# Designing an antibody Fv against a DUF982 protein

The target is a DUF982 domain-containing protein from Labrys.

Target sequence: MDDKKLWSCPVRFETGLGQYRTIADTEDAIRFMASNWPTVGGEAHESAQQICIEALEGYVPADDARDAFIEACCEARIIVMSSA

Starting Fv, numbered sequentially along each chain: VH: DVQLQESGPSLVKPSQTLSLTCSVTGDSVSSGGWSWIRKFPGNRLEYMGFVNYEGNTYYNPSLKSRISITRDTSKNQYYLDLNSVTTEDTATYYCANNSGKYWGQGTLVTVSA VL: DIVLTQSPATLSVTPGNSVSLSCRASQSVLFLLHWYQQKSHESPRLLIKYSNRLESGIPSRFSGSGSGTDFTLSINSVETEDFGMYFCQQRLSYPYTFGGGTKLEIK

The predicted pose of the binder on its target:
């Protein structure tokens, strides 16, 4: 199948009090980082956006975008509950 | 500098397969995403699909099972096959890197009896 | 598919004047929008990437703005070499759809 922006393991995290999100592909990660980011972006946030773009365009593995998204979460103090 | 060049027939009969080659110089076909785009009469552009760094593909659903994009890393080429063409497939076909920076010159393919 | 609507379809301008071209998306594409120029018998030429980043080698009279669903390409002091077709393309969701184009012509 050709919908190859999926990550091998979804990332699950808390976005607010008792509110949870699961991000399972690169497009959803970009949407979340651009629309719902809880802090002013930093180096990891900016890097994750670039790596996600590269993954969508077919230059790097989708899981590289996943790893970069997790690093951006760490920078923003978002606690990740599901990682491979 | 990266250069792309399309090659293939300029005339294809209905129901046949349209087959094009893109030759890439200045970069490796295995290094990233490589796409096919076509421009219909009337200036409408359609993104057809791409092949990624490991040879996996994405295809525009509008082309469904008619399209195949493949590559040959030893020749540094990638290919378009479009099956069961009709006159509605008459267009200028471009190969491009998937970031949109580098494009071939385009090749007009006419589908006509 | 995300639909991009470009307006106007045709824009007539006297060289030296400035113009703005519109691209509107059927849903948010965030900042992930490219602008291309295509002159007769040439391949598309990338002008602006990611909404507002000028591509290397493109004259500074070109600029882009917008995010979400509403995007603008601006050409400051149009030159005769600028006449041709202009297309937007979204880069967020497959397929990477194009707008219908704006023809920039002299007058």

All structures and effects on binding are computed estimates, untested at the bench.

## The heavy loops around the target's Gly58

Is H:N52H, H:N98G, H:S99D and L:S93D an upgrade on the starting design? (H: and L: mark the binder's heavy and light chains; unprefixed residues are the target's.)

Result: No, a steep predicted downgrade. The variant finds no reliable pose. In the parent, the best design so far, H:Asn52 rests on Gly58 and H:Asn98 hydrogen-bonds to Glu57's backbone. The new aspartates replace serines near Glu57 and Glu27, so charge repulsion is one possible cause.

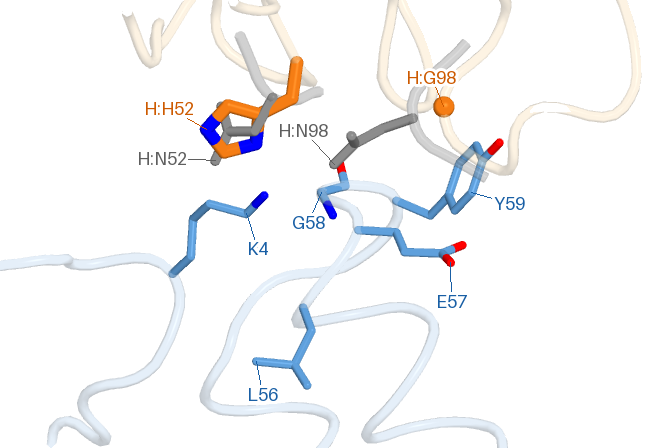
H:N98G and H:N52H near Glu57, Gly58 and Tyr59, with old side chains gray, new ones orange and target residues blue. Throughout, dashed lines are the polar contacts of just the one model drawn; the text goes by what most predictions agree on, which may be fewer bonds.

Does the variant with H:Y53G, H:S99N, L:L30Y and L:Y94I bind more tightly?

Result: No, predicted binding is far weaker. The model cannot place it confidently. Glycine removes the H:Tyr53 ring that lies across Tyr59, Val60 and Pro61, while isoleucine lacks the hydroxyl of L:Tyr94, which hydrogen-bonds to Leu56's backbone. Either could matter.

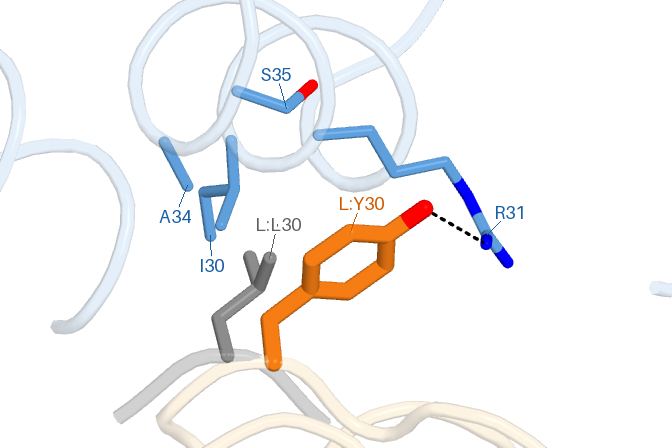
L:L30Y beside Ile30, Arg31 and Ala34.

Does H:G33I alone gain or lose affinity?

Result: It loses heavily in the prediction. No dependable pose emerges. H:Gly33, in CDR-H1, uses its backbone to hydrogen-bond with Gly58 and Tyr59. A side chain as large as isoleucine probably crowds that close approach.

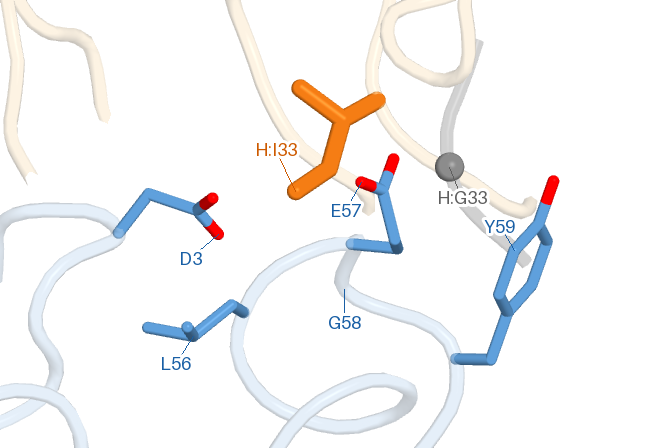
H:G33I near Glu57, Gly58 and Tyr59.

## The light chain along the target's helices

Does combining H:G33I with H:Y59F, L:Y50R and L:R91L enhance affinity?

Result: No, predicted affinity is sharply diminished. The pose is again uncertain, which H:G33I could explain by itself. The variant also gives up the L:Tyr50 ring against Ile53 and the charge that pairs L:Arg91 with Glu57.

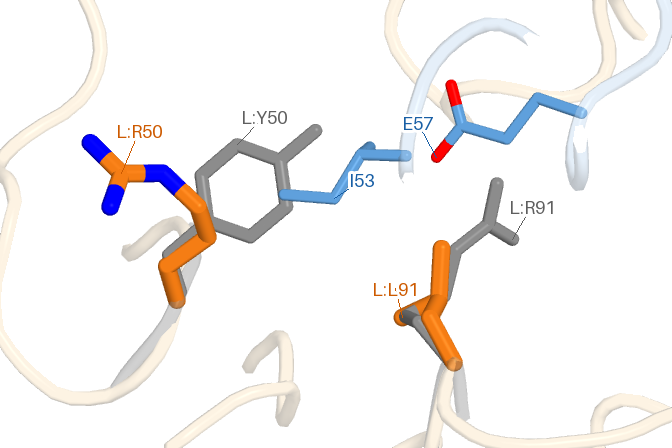
L:Y50R and L:R91L near Ile53 and Glu57, overlaid on the parent's pose.

Is the set H:F50L, H:S99N, L:L30F and L:Y50W an upgrade?

Result: No, a large modeled downgrade. In the parent, H:Phe50 touches Glu57, L:Leu30 sits against Ile30, Arg31 and Ala34, and L:Tyr50 meets Ile53. All three stay hydrophobic but change shape. Without a trustworthy pose, the contacts cannot identify the cause.

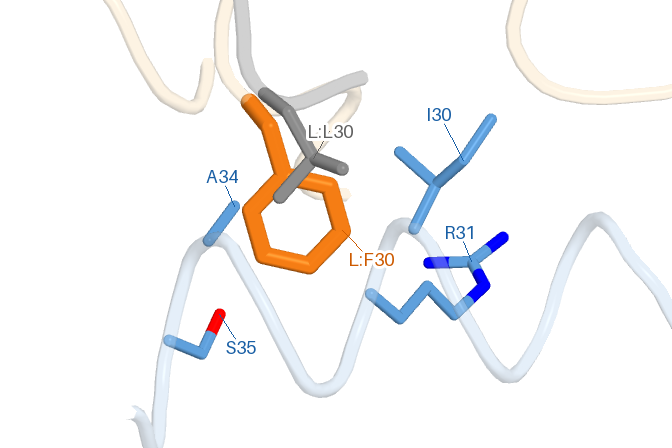
L:L30F near Ile30, Arg31 and Ala34, overlaid on the parent's pose.

Do H:N98H, L:Q27F, L:L92I and L:Y94T tighten binding?

Result: No, it is expected to be much weaker. This variant has no settled pose either. The swaps may disturb the hydrogen bonds from H:Asn98 and L:Tyr94 to the backbone of Glu57 and Leu56, or the fit of L:Leu92 against Glu27, Ile30 and Arg31.

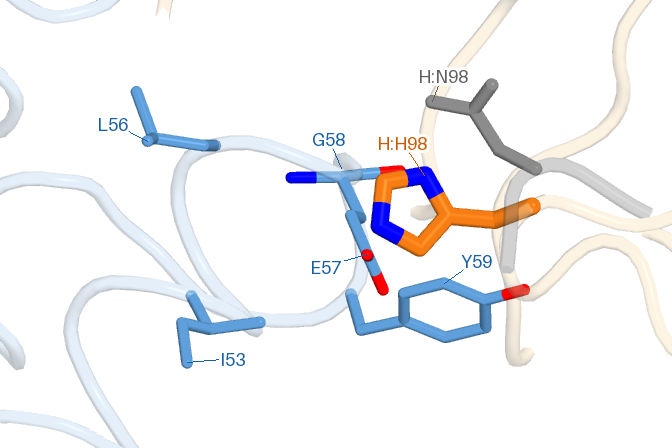
H:N98H near Leu56, Glu57 and Tyr59, overlaid on the parent's pose.

## CDR-H3 and the target's Glu57

Is affinity gained or lost with H:S99E, L:L30A, L:Y50R and L:Y94W?

Result: Much of it is predicted to be lost. H:Glu99 hydrogen-bonds to Tyr59 but brings a negative charge close to Glu57. The three light-chain replacements only graze the target, where their predecessors packed against it. The pose shifts, and H:Tyr53 loses Val60, Pro61 and its backbone bond to Gly58.

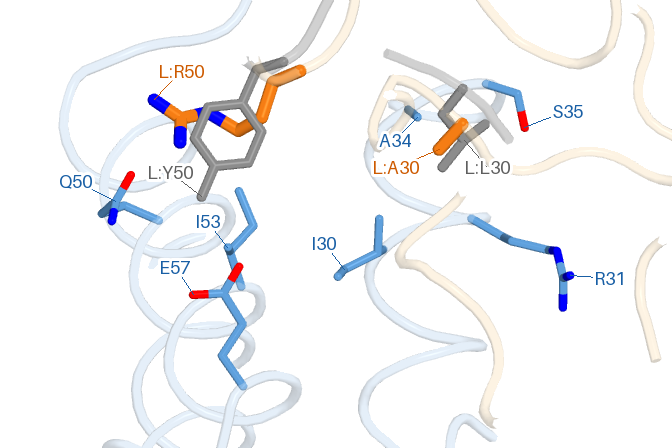
L:L30A and L:Y50R near Ile30, Ala34 and Ile53.

Does H:S99R enhance affinity over the parent?

Result: Yes, predicted affinity is enhanced. Serine scarcely reaches Glu57 or Tyr59, whereas arginine forms a salt bridge with the first and lies against the second. Its length and positive charge apparently outweigh two lost contacts, H:Asn98 with Tyr59 and L:Leu32 with Ile30. L:Ser28 also gains a hydrogen bond to Arg31. This variant becomes the parent.

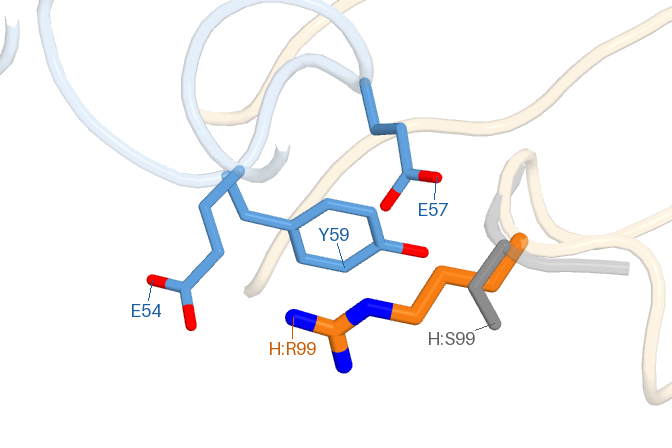
H:S99R beside Glu54, Glu57 and Tyr59.

## CDR-H2 and the target's loops

Are H:Y53F, H:N56D, H:Y59Q and L:Y94N together an upgrade?

Result: Yes, a predicted upgrade. H:Phe53 keeps the tyrosine's contacts, so the hydroxyl looks dispensable. H:Asp56 forms a salt bridge with Lys5 where asparagine had no steady partner, and H:Tyr58 now packs against Lys4 and Lys5. H:Gln59 and L:Asn94 only brush Asp3.

The bond from L:Tyr94 to Leu56 goes, as do the L:Arg91 salt bridge and some light-chain packing. The new hold on the target's N-terminal loop plausibly compensates, though no swap is tested alone. All four carry forward.

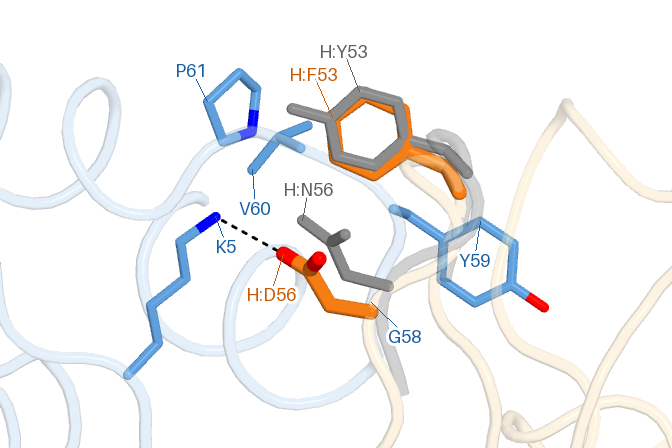
H:Y53F and H:N56D near Lys5, Tyr59, Val60 and Pro61.

Does the new parent bind more tightly with H:G33L, H:Y58Q, H:R99L and L:R91K?

Result: No, modeled binding is far weaker. No convincing pose remains. Leucine cannot replace the H:Arg99 salt bridge, glutamine removes the ring beside Lys4 and Lys5, and H:Leu33 may crowd the target much as isoleucine seems to.

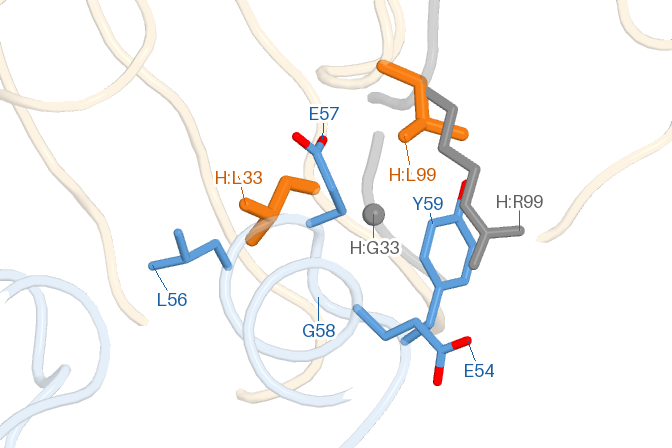
H:R99L and H:G33L near Glu57, Gly58 and Tyr59.

Does the H:S31D, H:G33N, H:F53Y and H:T57G variant gain or lose affinity?

Result: It suffers a large predicted loss. Its placement is unresolved. Tyrosine already fits at H:53 in earlier parents, and H:Ser31 and H:Thr57 make only glancing contact, so suspicion falls on asparagine at the snug H:Gly33 site.

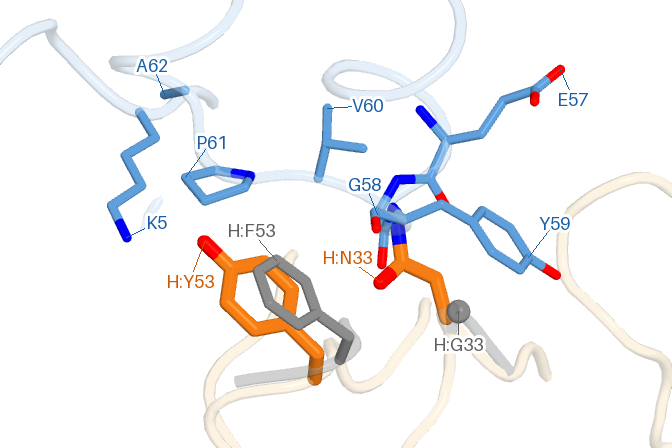
H:F53Y and H:G33N near Gly58, Tyr59 and Pro61, overlaid on the parent's pose.

Is affinity enhanced by H:F53N, H:Y58A, L:L30Y and L:Y50N?

Result: No, computed affinity is greatly diminished. H:Asn53 keeps the backbone bond to Gly58 and adds one to Tyr59, but no longer covers Val60 and Pro61. H:Ala58 loses Lys4 and Lys5, L:Asn50 loses its hydrogen bond to Glu57 and most contact with Ile53, and L:Tyr30 trades Ile30 for Arg31 and Ser35. The combined loss of hydrophobic packing is a likely cause.

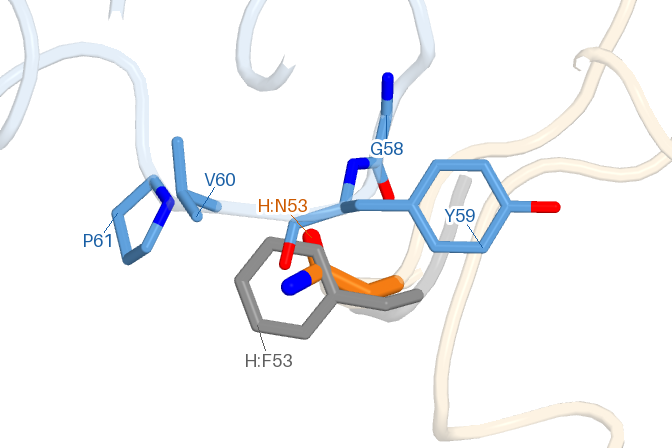
H:F53N beside Gly58, Tyr59, Val60 and Pro61.

## CDR-L1 and the target's Ile30 and Ile53

Is the combination H:T57A, H:Q59Y, L:F31W and L:R53K an upgrade?

Result: Yes, an upgrade in the model. L:Phe31 packs only against Ile53 in the parent, while the broader tryptophan spans Ile30, Gln49 and Ile53. H:Arg99 also packs against Glu57. The other three positions make little or no contact, so tryptophan is the likeliest contributor, although it is not isolated. All four swaps join the parent.

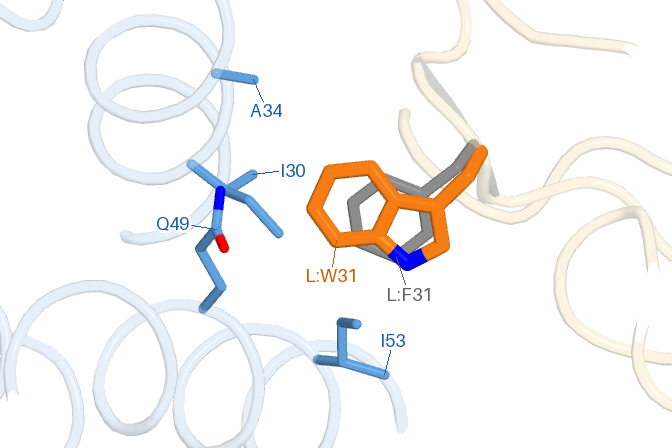
L:F31W beside Ile30, Gln49 and Ile53.

## Around the target's Lys5, Leu56 and Gly58

Does the variant with H:G33V, H:Y58R, L:Y50W and L:Y96I bind more tightly?

Result: No, predicted binding is essentially unchanged. H:Val33 packs against Gly58 and Tyr59 in place of glycine's hydrogen bonds, so a small side chain can fit here, at least in this company. H:Arg58 leaves the lysines to bond with the backbone of Ala55 and Leu56, L:Trp50 covers Ile53 and Glu57, and H:Arg99 gains a salt bridge to Glu54.

Losses seem to cancel these gains: L:Ile96 drops Leu56, H:Asp56 drops Lys5, and H:Phe53 loses its bond to Gly58. The parent stays.

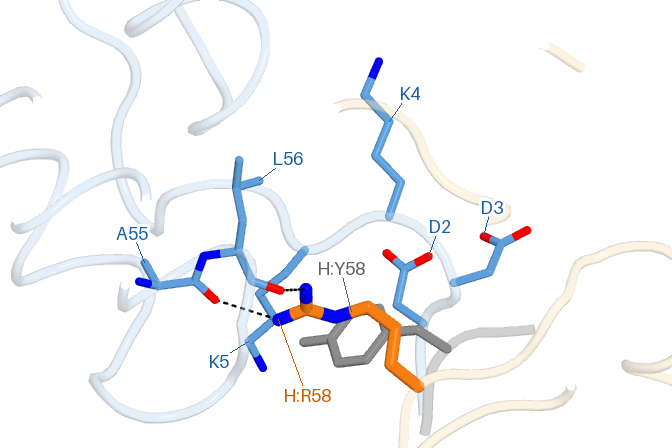
H:Y58R near Lys4, Lys5, Ala55 and Leu56.

Do H:F53L, H:Y58L, H:Y59W and L:S93R gain or lose affinity?

Result: Neither; expected affinity is about the same. H:Leu53 reproduces the phenylalanine's contacts, suggesting that hydrophobic bulk matters more than aromaticity here. H:Leu58 and H:Trp59 engage Met1 through Lys4, but the packing against Lys5 goes. L:Arg93 turns a hydrogen bond with Glu27 into a salt bridge, perhaps offset by repulsion from Arg31. None is kept.

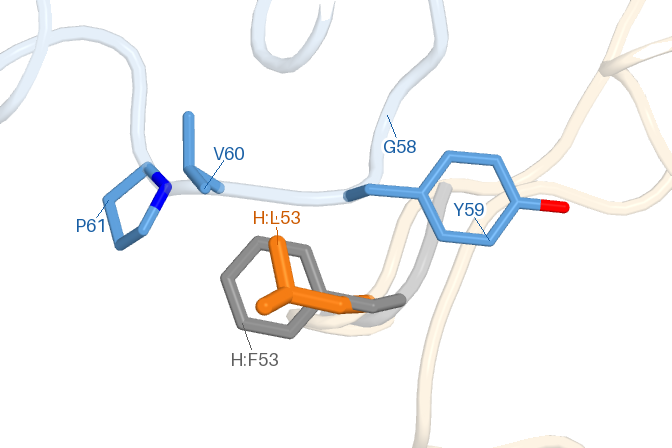
H:F53L beside Tyr59, Val60 and Pro61.

Do H:G33K, H:N52Y, H:R99G and L:L30I enhance affinity?

Result: No, it is strongly diminished in the prediction. The model offers no firm pose. Lysine and tyrosine add bulk at two positions close to Gly58, and glycine erases the H:Arg99 salt bridge with Glu57. Either change could contribute.

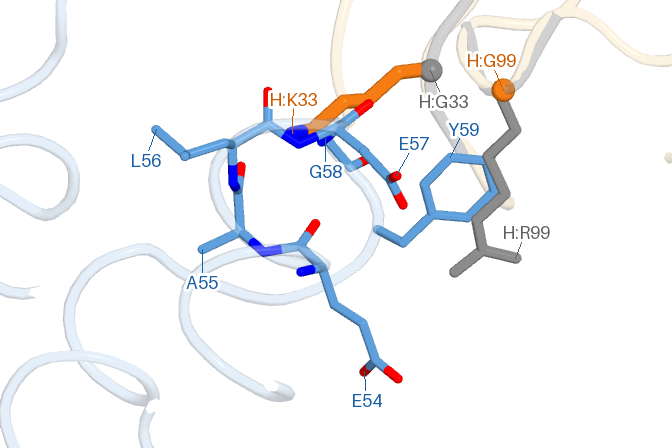
H:G33K and H:R99G near Glu57, Gly58 and Tyr59, overlaid on the parent's pose.

Is H:N52Q an upgrade?

Result: No, more of a predicted sidegrade. Glutamine rests on Gly58 just as asparagine does, and its extra methylene finds no new partner. The parent keeps asparagine.

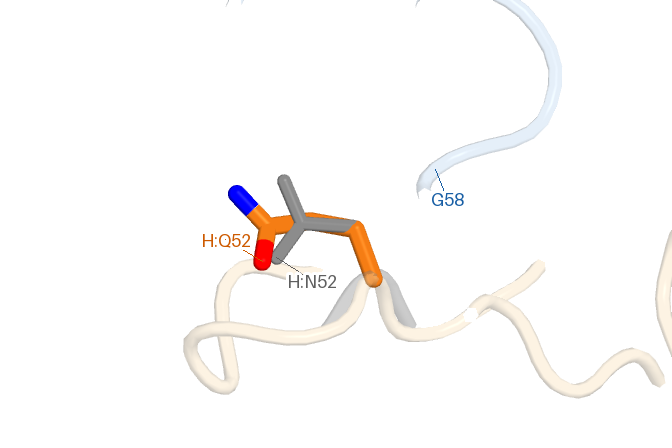
H:N52Q beside Gly58.

Does the H:N52D, L:S51A, L:N94H and L:Y96F variant bind more tightly?

Result: No, modeled binding is much the same. H:Asp52 keeps Gly58 and adds a salt bridge to Lys5. L:His94 hydrogen-bonds to Leu56's backbone instead of Asp3's, L:Phe96 trades its bond to Leu56 for packing, and L:Ala51 stays clear of the target. L:Arg91 also regains Glu57. The contacts do not explain why these additions bring no benefit, and the parent stands.

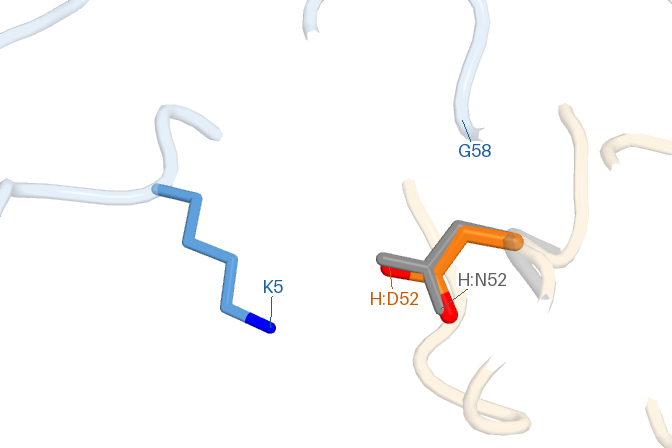
H:N52D near Lys5 and Gly58.

## The whole interface

The best design carries H:Y53F, H:N56D, H:T57A, H:S99R, L:F31W, L:R53K and L:Y94N. It is predicted to bind far better than the start, with a confidently modeled interface.

Final sequence: VH: DVQLQESGPSLVKPSQTLSLTCSVTGDSVSSGGWSWIRKFPGNRLEYMGFVNFEGDAYYNPSLKSRISITRDTSKNQYYLDLNSVTTEDTATYYCANNRGKYWGQGTLVTVSA VL: DIVLTQSPATLSVTPGNSVSLSCRASQSVLWLLHWYQQKSHESPRLLIKYSNKLESGIPSRFSGSGSGTDFTLSINSVETEDFGMYFCQQRLSNPYTFGGGTKLEIK

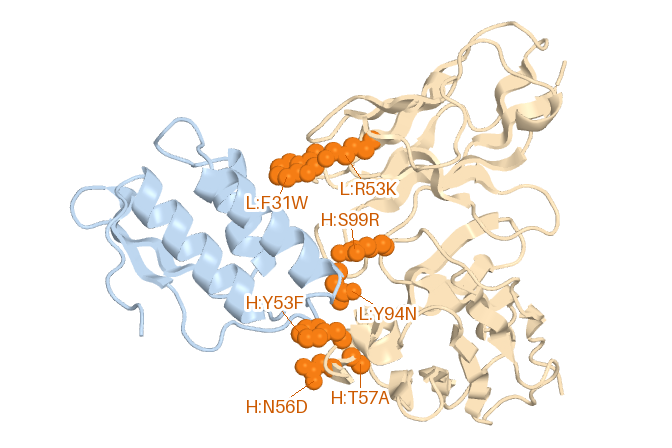
The final complex, with the target pale blue, the binder pale orange and side chains that differ from the start as orange spheres.

The predictions favor a close fit around the target's Leu56 to Pro61. That means glycine at H:33, a modest polar residue at H:52, and phenylalanine, tyrosine or leucine at H:53. H:Asn98 and L:Tyr96 hydrogen-bond to this stretch's backbone.

They also favor complementary charges. Arginine at H:99, facing Glu57, is the one gain shown by a single swap. H:Glu54 and H:Asp56 pair with Lys5, while H:Tyr58 packs against Lys4 and Lys5.

Along the helices, the preferred design covers Ile30, Ala34 and Ile53 with the hydrophobic L:Leu30, L:Trp31, L:Leu32 and L:Tyr50. L:Leu92 and L:Ser93 meet Glu27.

The predictions argue against anything larger than valine at H:33, an acid at H:99, and shrinking several packing side chains at once, although most of that evidence comes from combined swaps.